Designing a nanobody against a Paenibacillus GAF domain

An arginine stands on a helix of the target, a GAF domain-containing protein from Paenibacillus, offering a nanobody both a positive charge and a long carbon stem to lean against. All structures and binding effects described here are computed, not measured.

Target: MPLLQSIISQRLESLCHMTSSDFSALAIMDPDGKHVRWRYAYGNRTDRYKQMTLKPGLGPAGVALRTGRPAAWEDRSSSSTDKSPVIPMMVAEQLRCAVAYPIADRDSIRAVLLIARRLPLPYTGSETSHIEDTLPDLLPLLQD

Starting nanobody: EVQLVESGGGLVQAGGSLRLSCVASGIGADVDFMAWYRQPPGNERDWVATIADDIIQYADSVKGRFTVSRDNAKNTLYLQMNSLEPEDTATYYCWDVLKDIWGQGTLVTVSS

Computed backbone of the complex, before any changes:
Amino acid sequence: MPLLQSIISQRLESLCHMTSSDFSALAIMDPDGKHVRWRYAYGNRTDRYKQMTLKPGLGPAGVALRTGRPAAWEDRSSSSTDKSPVIPMMVAEQLRCAVAYPIADRDSIRAVLLIARRLPLPYTGSETSHIEDTLPDLLPLLQD
Amino acid sequence: EVQLVESGGGLVQAGGSLRLSCVASGIGADVDFMAWYRQPPGNERDWVATIADDIIQYADSVKGRFTVSRDNAKNTLYLQMNSLEPEDTATYYCWDVLKDIWGQGTLVTVSS
């Protein structure tokens, strides 16, 4: 398991460099098929992600989990009203914009990738255009 | 199990101040990653403030008037509310963000 963690961490680091991101993380579906938990991170400032469950519909990762499609997000804190939801990962890691990608095995979502930045610089299509092509390479790493 | 109990709400005149407390109890209780929300009568819960380790954030509507603090020795989160306005009337809730636990709320009424 230490070798697997190292491989996944190196992959997350590569994704950050490829997309000019400050942070990346991978949430994994538990064996019970009900809970999705943040298991791996790169560029994290704390280990608080290890205590987080990904909630369907909450934030870009939650939307990606619910819809099975990528979802983008940006922090509107300077223009935020009292209606904005608290997204634990975004607060804990001080993230300002992000994109989440579901990782499916056939028809079942197995994981969610989050990439993010600490500056208010939303992602462009050119920065992210090839990420989906590389996500299947992670599936073998998520199996025991 | 962890429980959150808010207190300190009440009736106050506009321009006044109140200090709310949220006490966390039970095995594993802490106040490291917390938020304050409020629910005005007949409305949805609105975010007020978040404290996560050293990071404190406030909703625009309360910046400069409300201050979040905590006392880790007492597992207590505080919300100091100054310069209260009638629009601040609401039931105030604390929320343990990581554990997803809510308190029962404490009512604040600001009269004009």

Residues are numbered sequentially along each chain, not by an antibody scheme. The arginine is target R48, which initially forms salt bridges with binder D32 and D53. Target M52, V86, P88, V91 and A92 provide nonpolar surface, and target K55 and D82 add further charges. Each round alters the parent sequence, meaning the best design so far.

1. Binder L98, in CDR3, packs against target M52. Is L98Y a gain, a loss or no change? A predicted loss, and the parent sequence stays. The variant has no reliable binding pose, so its contacts are unknown, but a rigid aromatic ring may fit poorly where leucine sits.

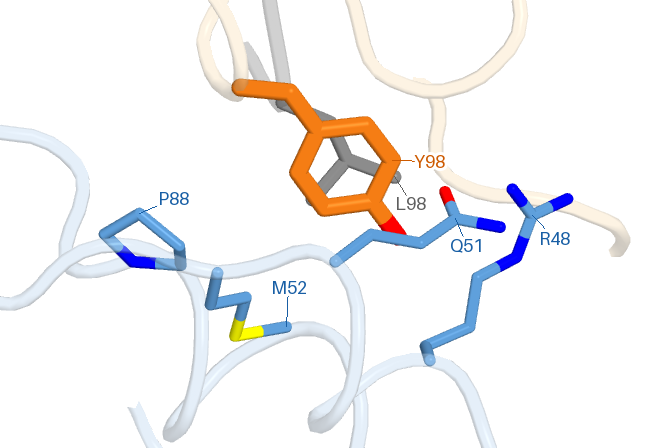
L98Y beside target R48, Q51, M52 and P88, with the old side chain gray, the new one orange and target residues blue. Only one of the repeated predictions is pictured each time, with dashes for its possible hydrogen bonds; the discussion ignores those that don't recur across predictions.

2. Binder D53, in CDR2, pairs with target R48. Which binds more strongly, D53E or the parent sequence? The parent sequence, by prediction, so it is kept. No trustworthy pose emerges for the variant. Glutamate preserves the charge but adds a carbon, which suggests that reach matters in this arrangement.

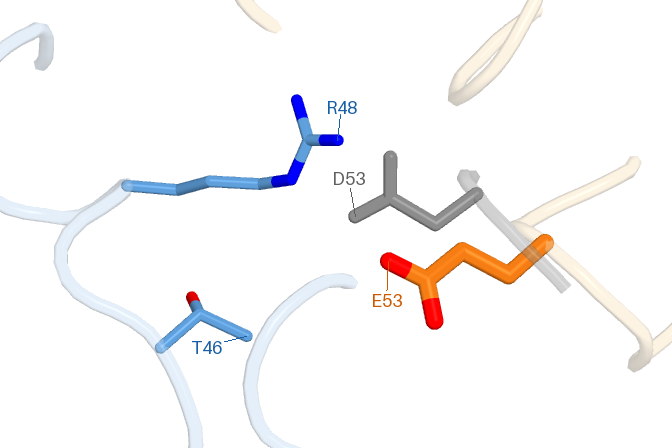
D53E near target T46 and R48.

3. Binder I55, in CDR2, rests against target Q94. What does I55N do to the interaction? Nothing notable in the model, and the substitution is not adopted. Asparagine only grazes target V91 and Q94, and binder V97 loses its packing on target V86. The isoleucine contact apparently contributes little.

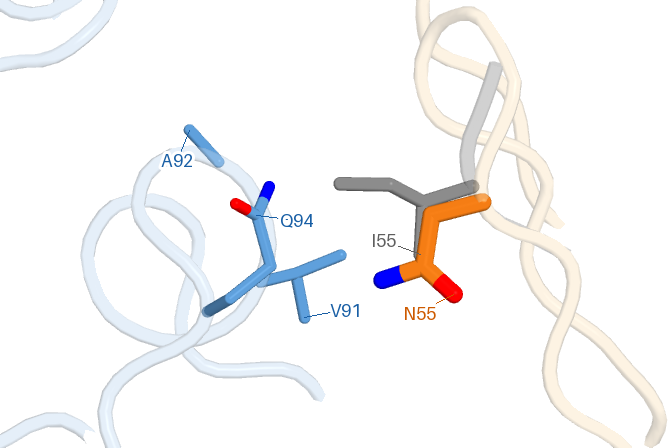
I55N near target V91, A92 and Q94.

4. Binder T50, in CDR2, just brushes target V86 and V91. What happens to binding with T50R? It is expected to deteriorate, so threonine remains. The variant cannot be placed with confidence. A long, charged side chain probably has trouble fitting beside these nonpolar valines.

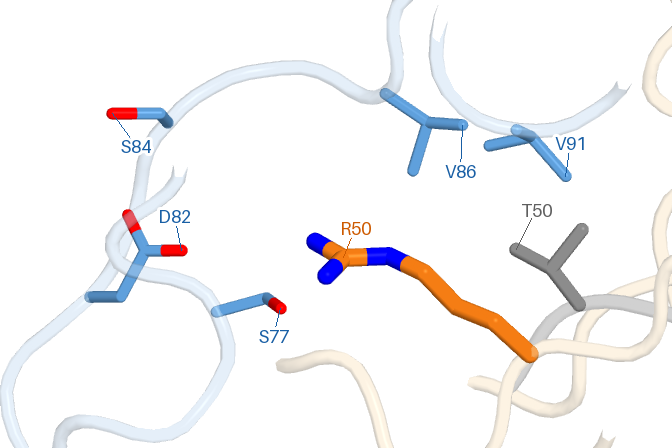
T50R among target S77, D82, S84, V86 and V91.

5. Is it true that D53Q, replacing the aspartate paired with target R48, strengthens binding? False; predicted binding gets weaker, and D53 stays. The pose is uncertain. Glutamine cannot form a salt bridge and shares glutamate's extra length, so this parent sequence seems to prefer a short acid here.

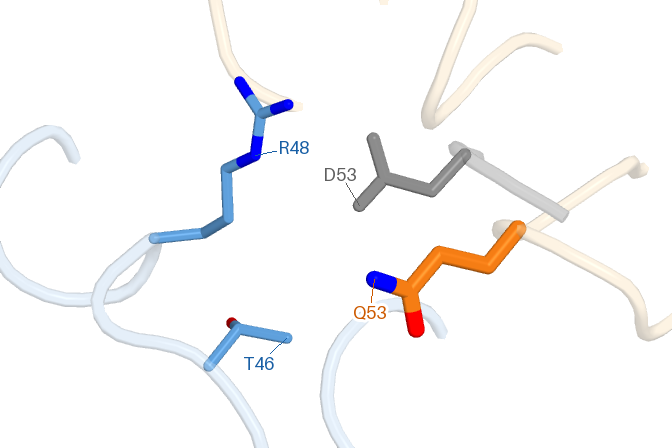
D53Q near target T46 and R48.

6. Does I55K, replacing the isoleucine against target Q94, bring a gain, a loss or no change? A computed loss, and it is dropped. There is no dependable pose to inspect. Since neutral asparagine is tolerated, the trouble may be lysine's charge or length near target V91 and A92.

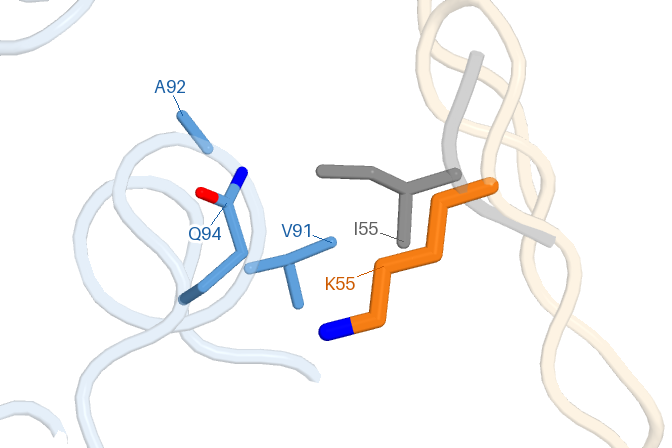
I55K near target V91, A92 and Q94.

7. Binder I56, in CDR2, has no persistent contact with the target. How does I56L rank against the parent sequence? The variant appears stronger in the prediction and becomes the new parent sequence. Leucine makes no lasting contact either, so the contacts do not explain the gain.

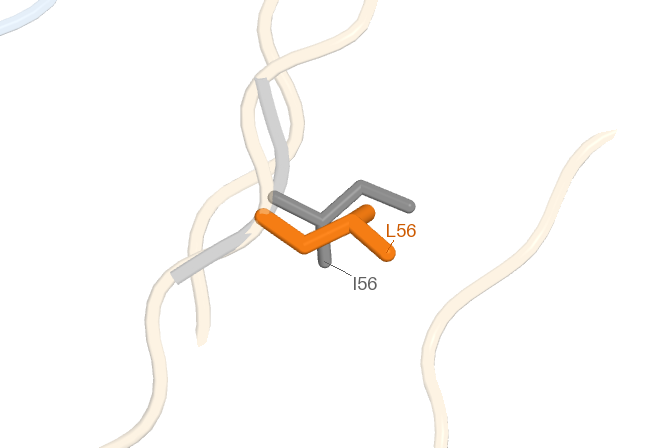
I56L, with no target residue close enough to be drawn.

8. Binder F33, in CDR1, lies against target P88, V91 and A92. What does F33H do to the interaction? It loosens it greatly in the model and is discarded. No convincing pose is found. Histidine keeps a ring but adds polar nitrogens, which this hydrophobic patch probably accommodates badly.

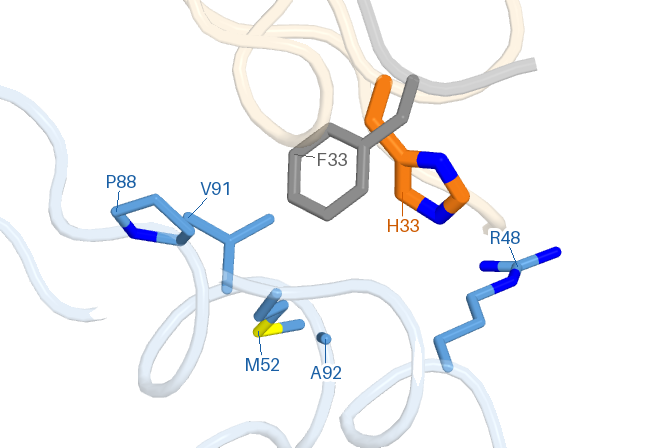
F33H among target R48, M52, P88, V91 and A92.

9. Binder I55 now packs on target V91 and Q94, and binder D100, in CDR3, forms a salt bridge with target K55. What happens with I55V and D100S together? Predicted binding deteriorates sharply, and neither is kept. The pose is unresolved. Serine's lack of charge is a plausible cause, but the effects of the two substitutions cannot be separated.

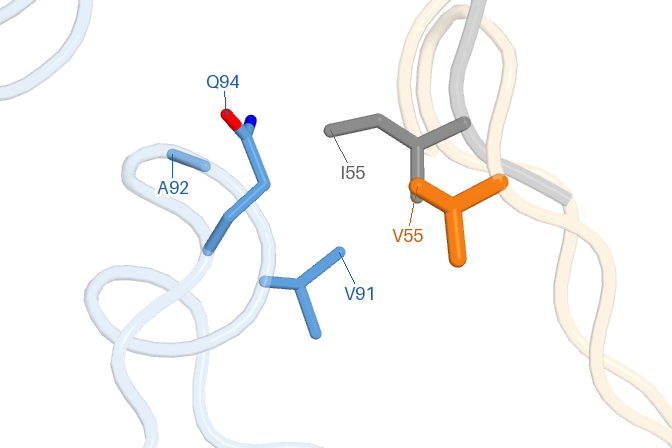
I55V near target V91, A92 and Q94.

10. Is it true that L98H, replacing the leucine on target M52, strengthens binding? False; the computed binding is far weaker, so leucine stays. As with tyrosine, no credible pose results. A flat, polar ring is probably a poor partner for this methionine.

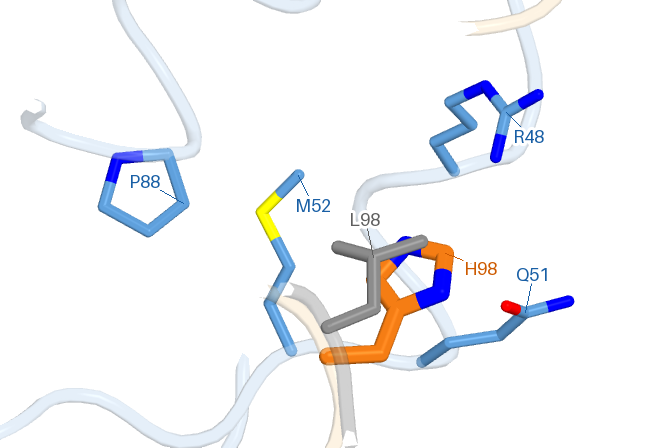
L98H beside target R48, Q51, M52 and P88.

11. Binder Q57, in CDR2, packs on target V91, while binder D100 pairs with target K55. Are Q57S and D100E together a gain, a loss or no change? A predicted loss, leaving the parent sequence in place. Glutamate keeps the salt bridge, but serine has no steady contact, and binder W95 loses its packing on target V86. Reduced packing may be the cost, and either substitution could be responsible.

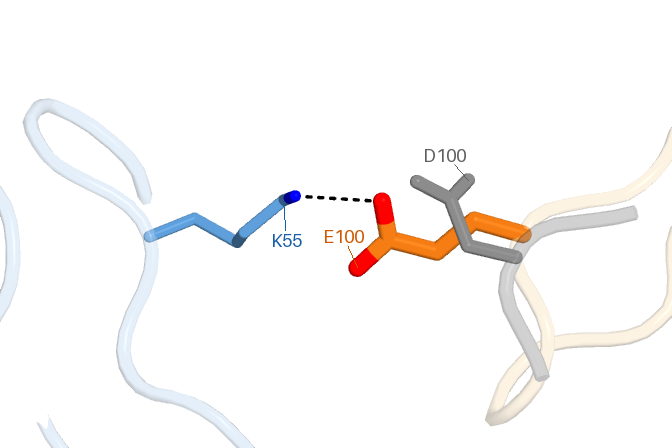
D100E beside target K55.

12. Which binds more strongly, the parent sequence, with L98 against target M52, or L98S? The model favors the parent sequence, which is retained. Serine only skims target Q51, M52 and T53. Binder F33 picks up target R48 and M52, while binder Y37 loses its packing on target V86. Serine is probably too small and polar to stand in for leucine.

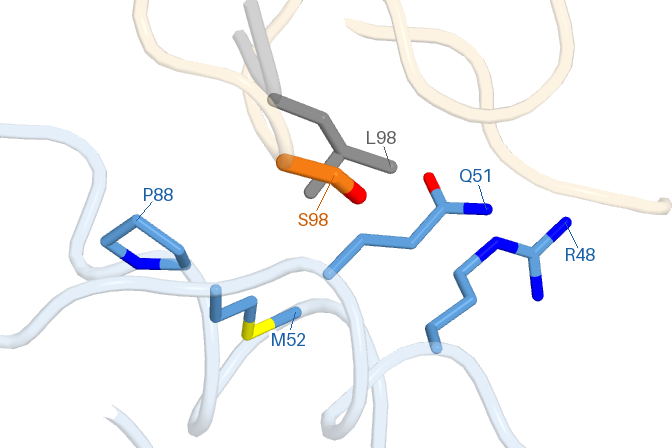
L98S beside target R48, Q51, M52 and P88.

13. Binder F33 covers target P88, V91 and A92, and binder I55 touches target V91 and Q94. What do F33V and I55Y do to the interaction? They are predicted to tighten it, and both enter the parent sequence. The pose shifts: V33 packs on target R48 and V91, and Y55 on V91. Binder D54 and K99 gain hydrogen bonds to target Q94 and Q51 respectively, and binder L98 reaches target R48. Binder Y37 loses its packing and backbone hydrogen bond with target V86, and binder D53 loses its salt bridge. Moving bulk from position 33 to 55 may allow a better seating, but neither substitution can be credited alone.

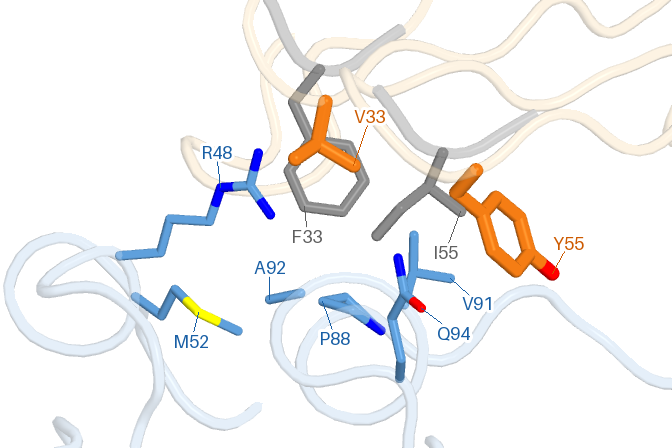
F33V and I55Y among target R48, M52, P88, V91, A92 and Q94.

14. Binder L98 now packs on target R48, Q51 and M52. What happens to binding with L98I? It is expected to improve, and isoleucine is carried forward. I98 keeps R48 and M52, while binder K99 loses its hydrogen bond to target Q51. The backbone of binder D60 gains a hydrogen bond to target D82, although this brings like charges close. Isoleucine stays aliphatic, and its earlier branch may fit the arginine stem and methionine better.

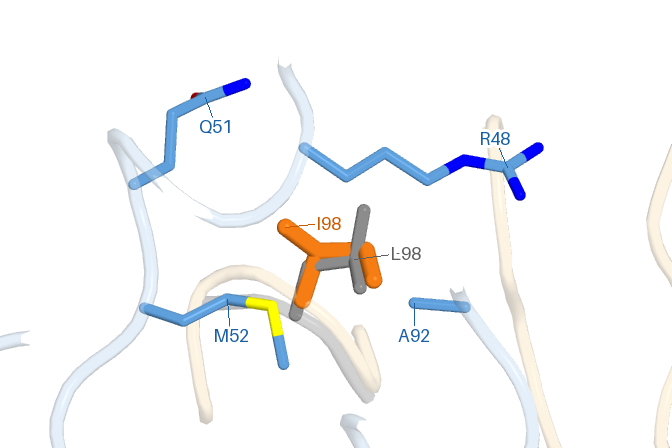
L98I beside target R48, Q51, M52 and A92.

15. Binder A59, in CDR2, makes only glancing contact with target D82. Is it true that A59K strengthens binding? False; predicted binding is essentially unchanged, so alanine stays. Lysine also just grazes D82 and forms no salt bridge. An opposite charge nearby seems to add little unless the groups actually pair.

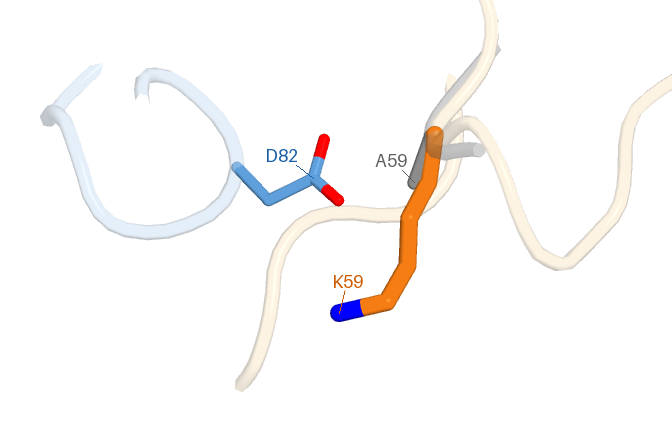
A59K near target D82.

16. Binder D100 both packs on target K55 and forms a salt bridge with it. Is D100A a gain, a loss or no change? A large predicted loss, and it is rejected. Alanine holds no steady contact, and binder W95 comes off target P88. Binder D53 regains its salt bridge with target R48 and binder I98 touches target Q51, without making up the difference. The aspartate probably anchors CDR3.

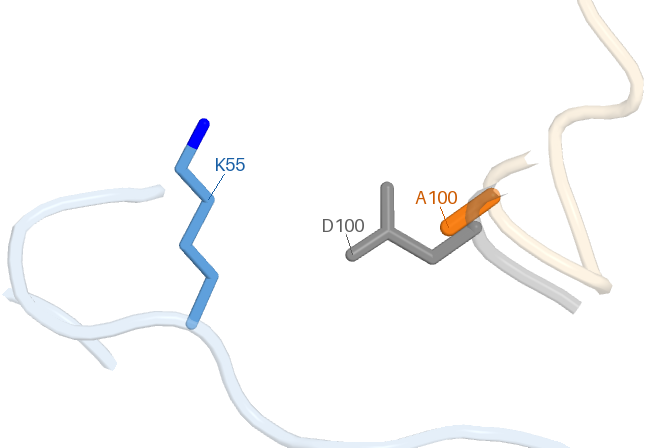
D100A near target K55.

17. How does D100E alone, lengthening the acid paired with target K55, rank against the parent sequence? The parent sequence is predicted to bind far more strongly and is kept. Glutamate loses K55 and only brushes target T53. The changes at binder W95, D53 and I98 seen with alanine recur, and binder V33 gains packing on target V91. Glutamate does reach K55 in round 11, before the pose shifts, yet that variant also falls short, suggesting that geometry matters alongside charge.

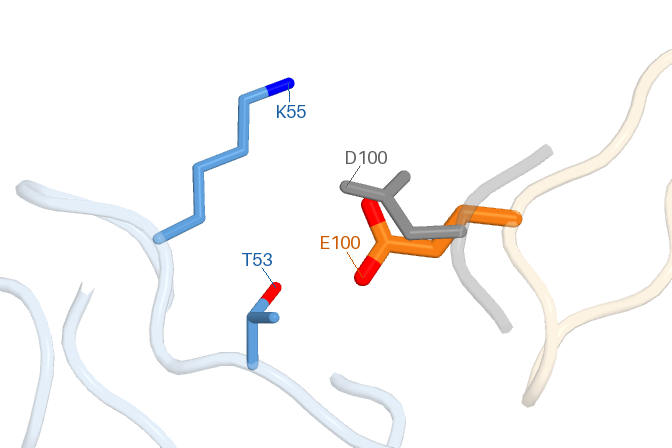
D100E near target T53 and K55.

18. Binder I98 sits against target R48 and M52. What does I98W do to the interaction? It loosens it severely in the model, so isoleucine remains. The variant has no reliable pose. Tryptophan is probably too bulky, and like tyrosine and histidine it puts a rigid ring where an aliphatic chain fares better.

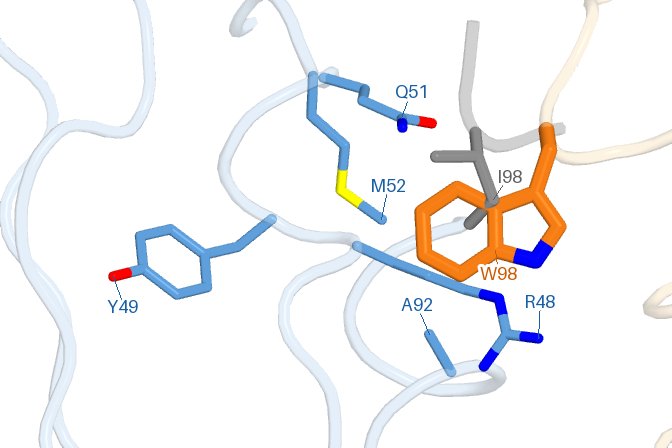
I98W among target R48, Y49, Q51, M52 and A92.

The best design comes from round 14 and carries F33V, I55Y, I56L and L98I. It is predicted to bind far better than the starting nanobody, with a confidently modelled interface.

Final nanobody: EVQLVESGGGLVQAGGSLRLSCVASGIGADVDVMAWYRQPPGNERDWVATIADDYLQYADSVKGRFTVSRDNAKNTLYLQMNSLEPEDTATYYCWDVIKDIWGQGTLVTVSS

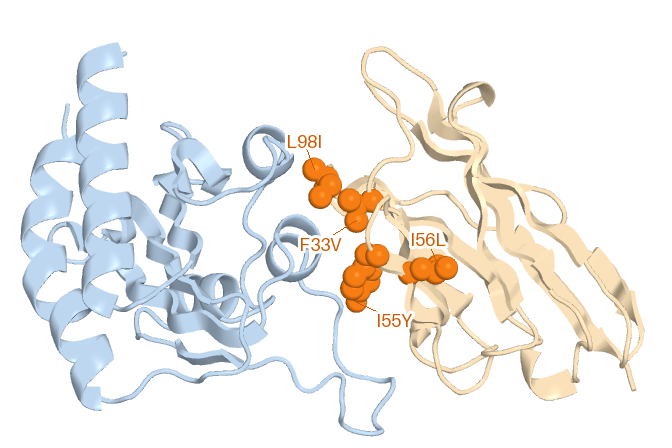
The whole final complex, with the target pale blue, the binder pale orange and the side chains that differ from the start as orange spheres.

What does this target want from a binder? The predictions favor nonpolar packing flanked by well-placed acids. The clearest preferences are in CDR3: aspartate at binder position 100 for target K55, and a medium-sized aliphatic residue at 98, ideally isoleucine, against target R48 and M52. Binder D32 pairs with R48 while V33 packs against it, and binder Y55 covers target V91, with V33 and Y55 supported only as a pair. Binder W47 and W95 meet target V86, W95 and V97 meet target P88, and the backbone of binder D60 bonds to target D82, though these positions are not varied here. Leucine at binder 56 helps for reasons the contacts do not reveal.

The predictions argue against rings or serine at binder 98, removing or lengthening the acid at 100, histidine at 33, arginine at 50 and lysine at 55. They also disfavor glutamate or glutamine at binder 53 in the starting pose, although that position's salt bridge is absent from the final design.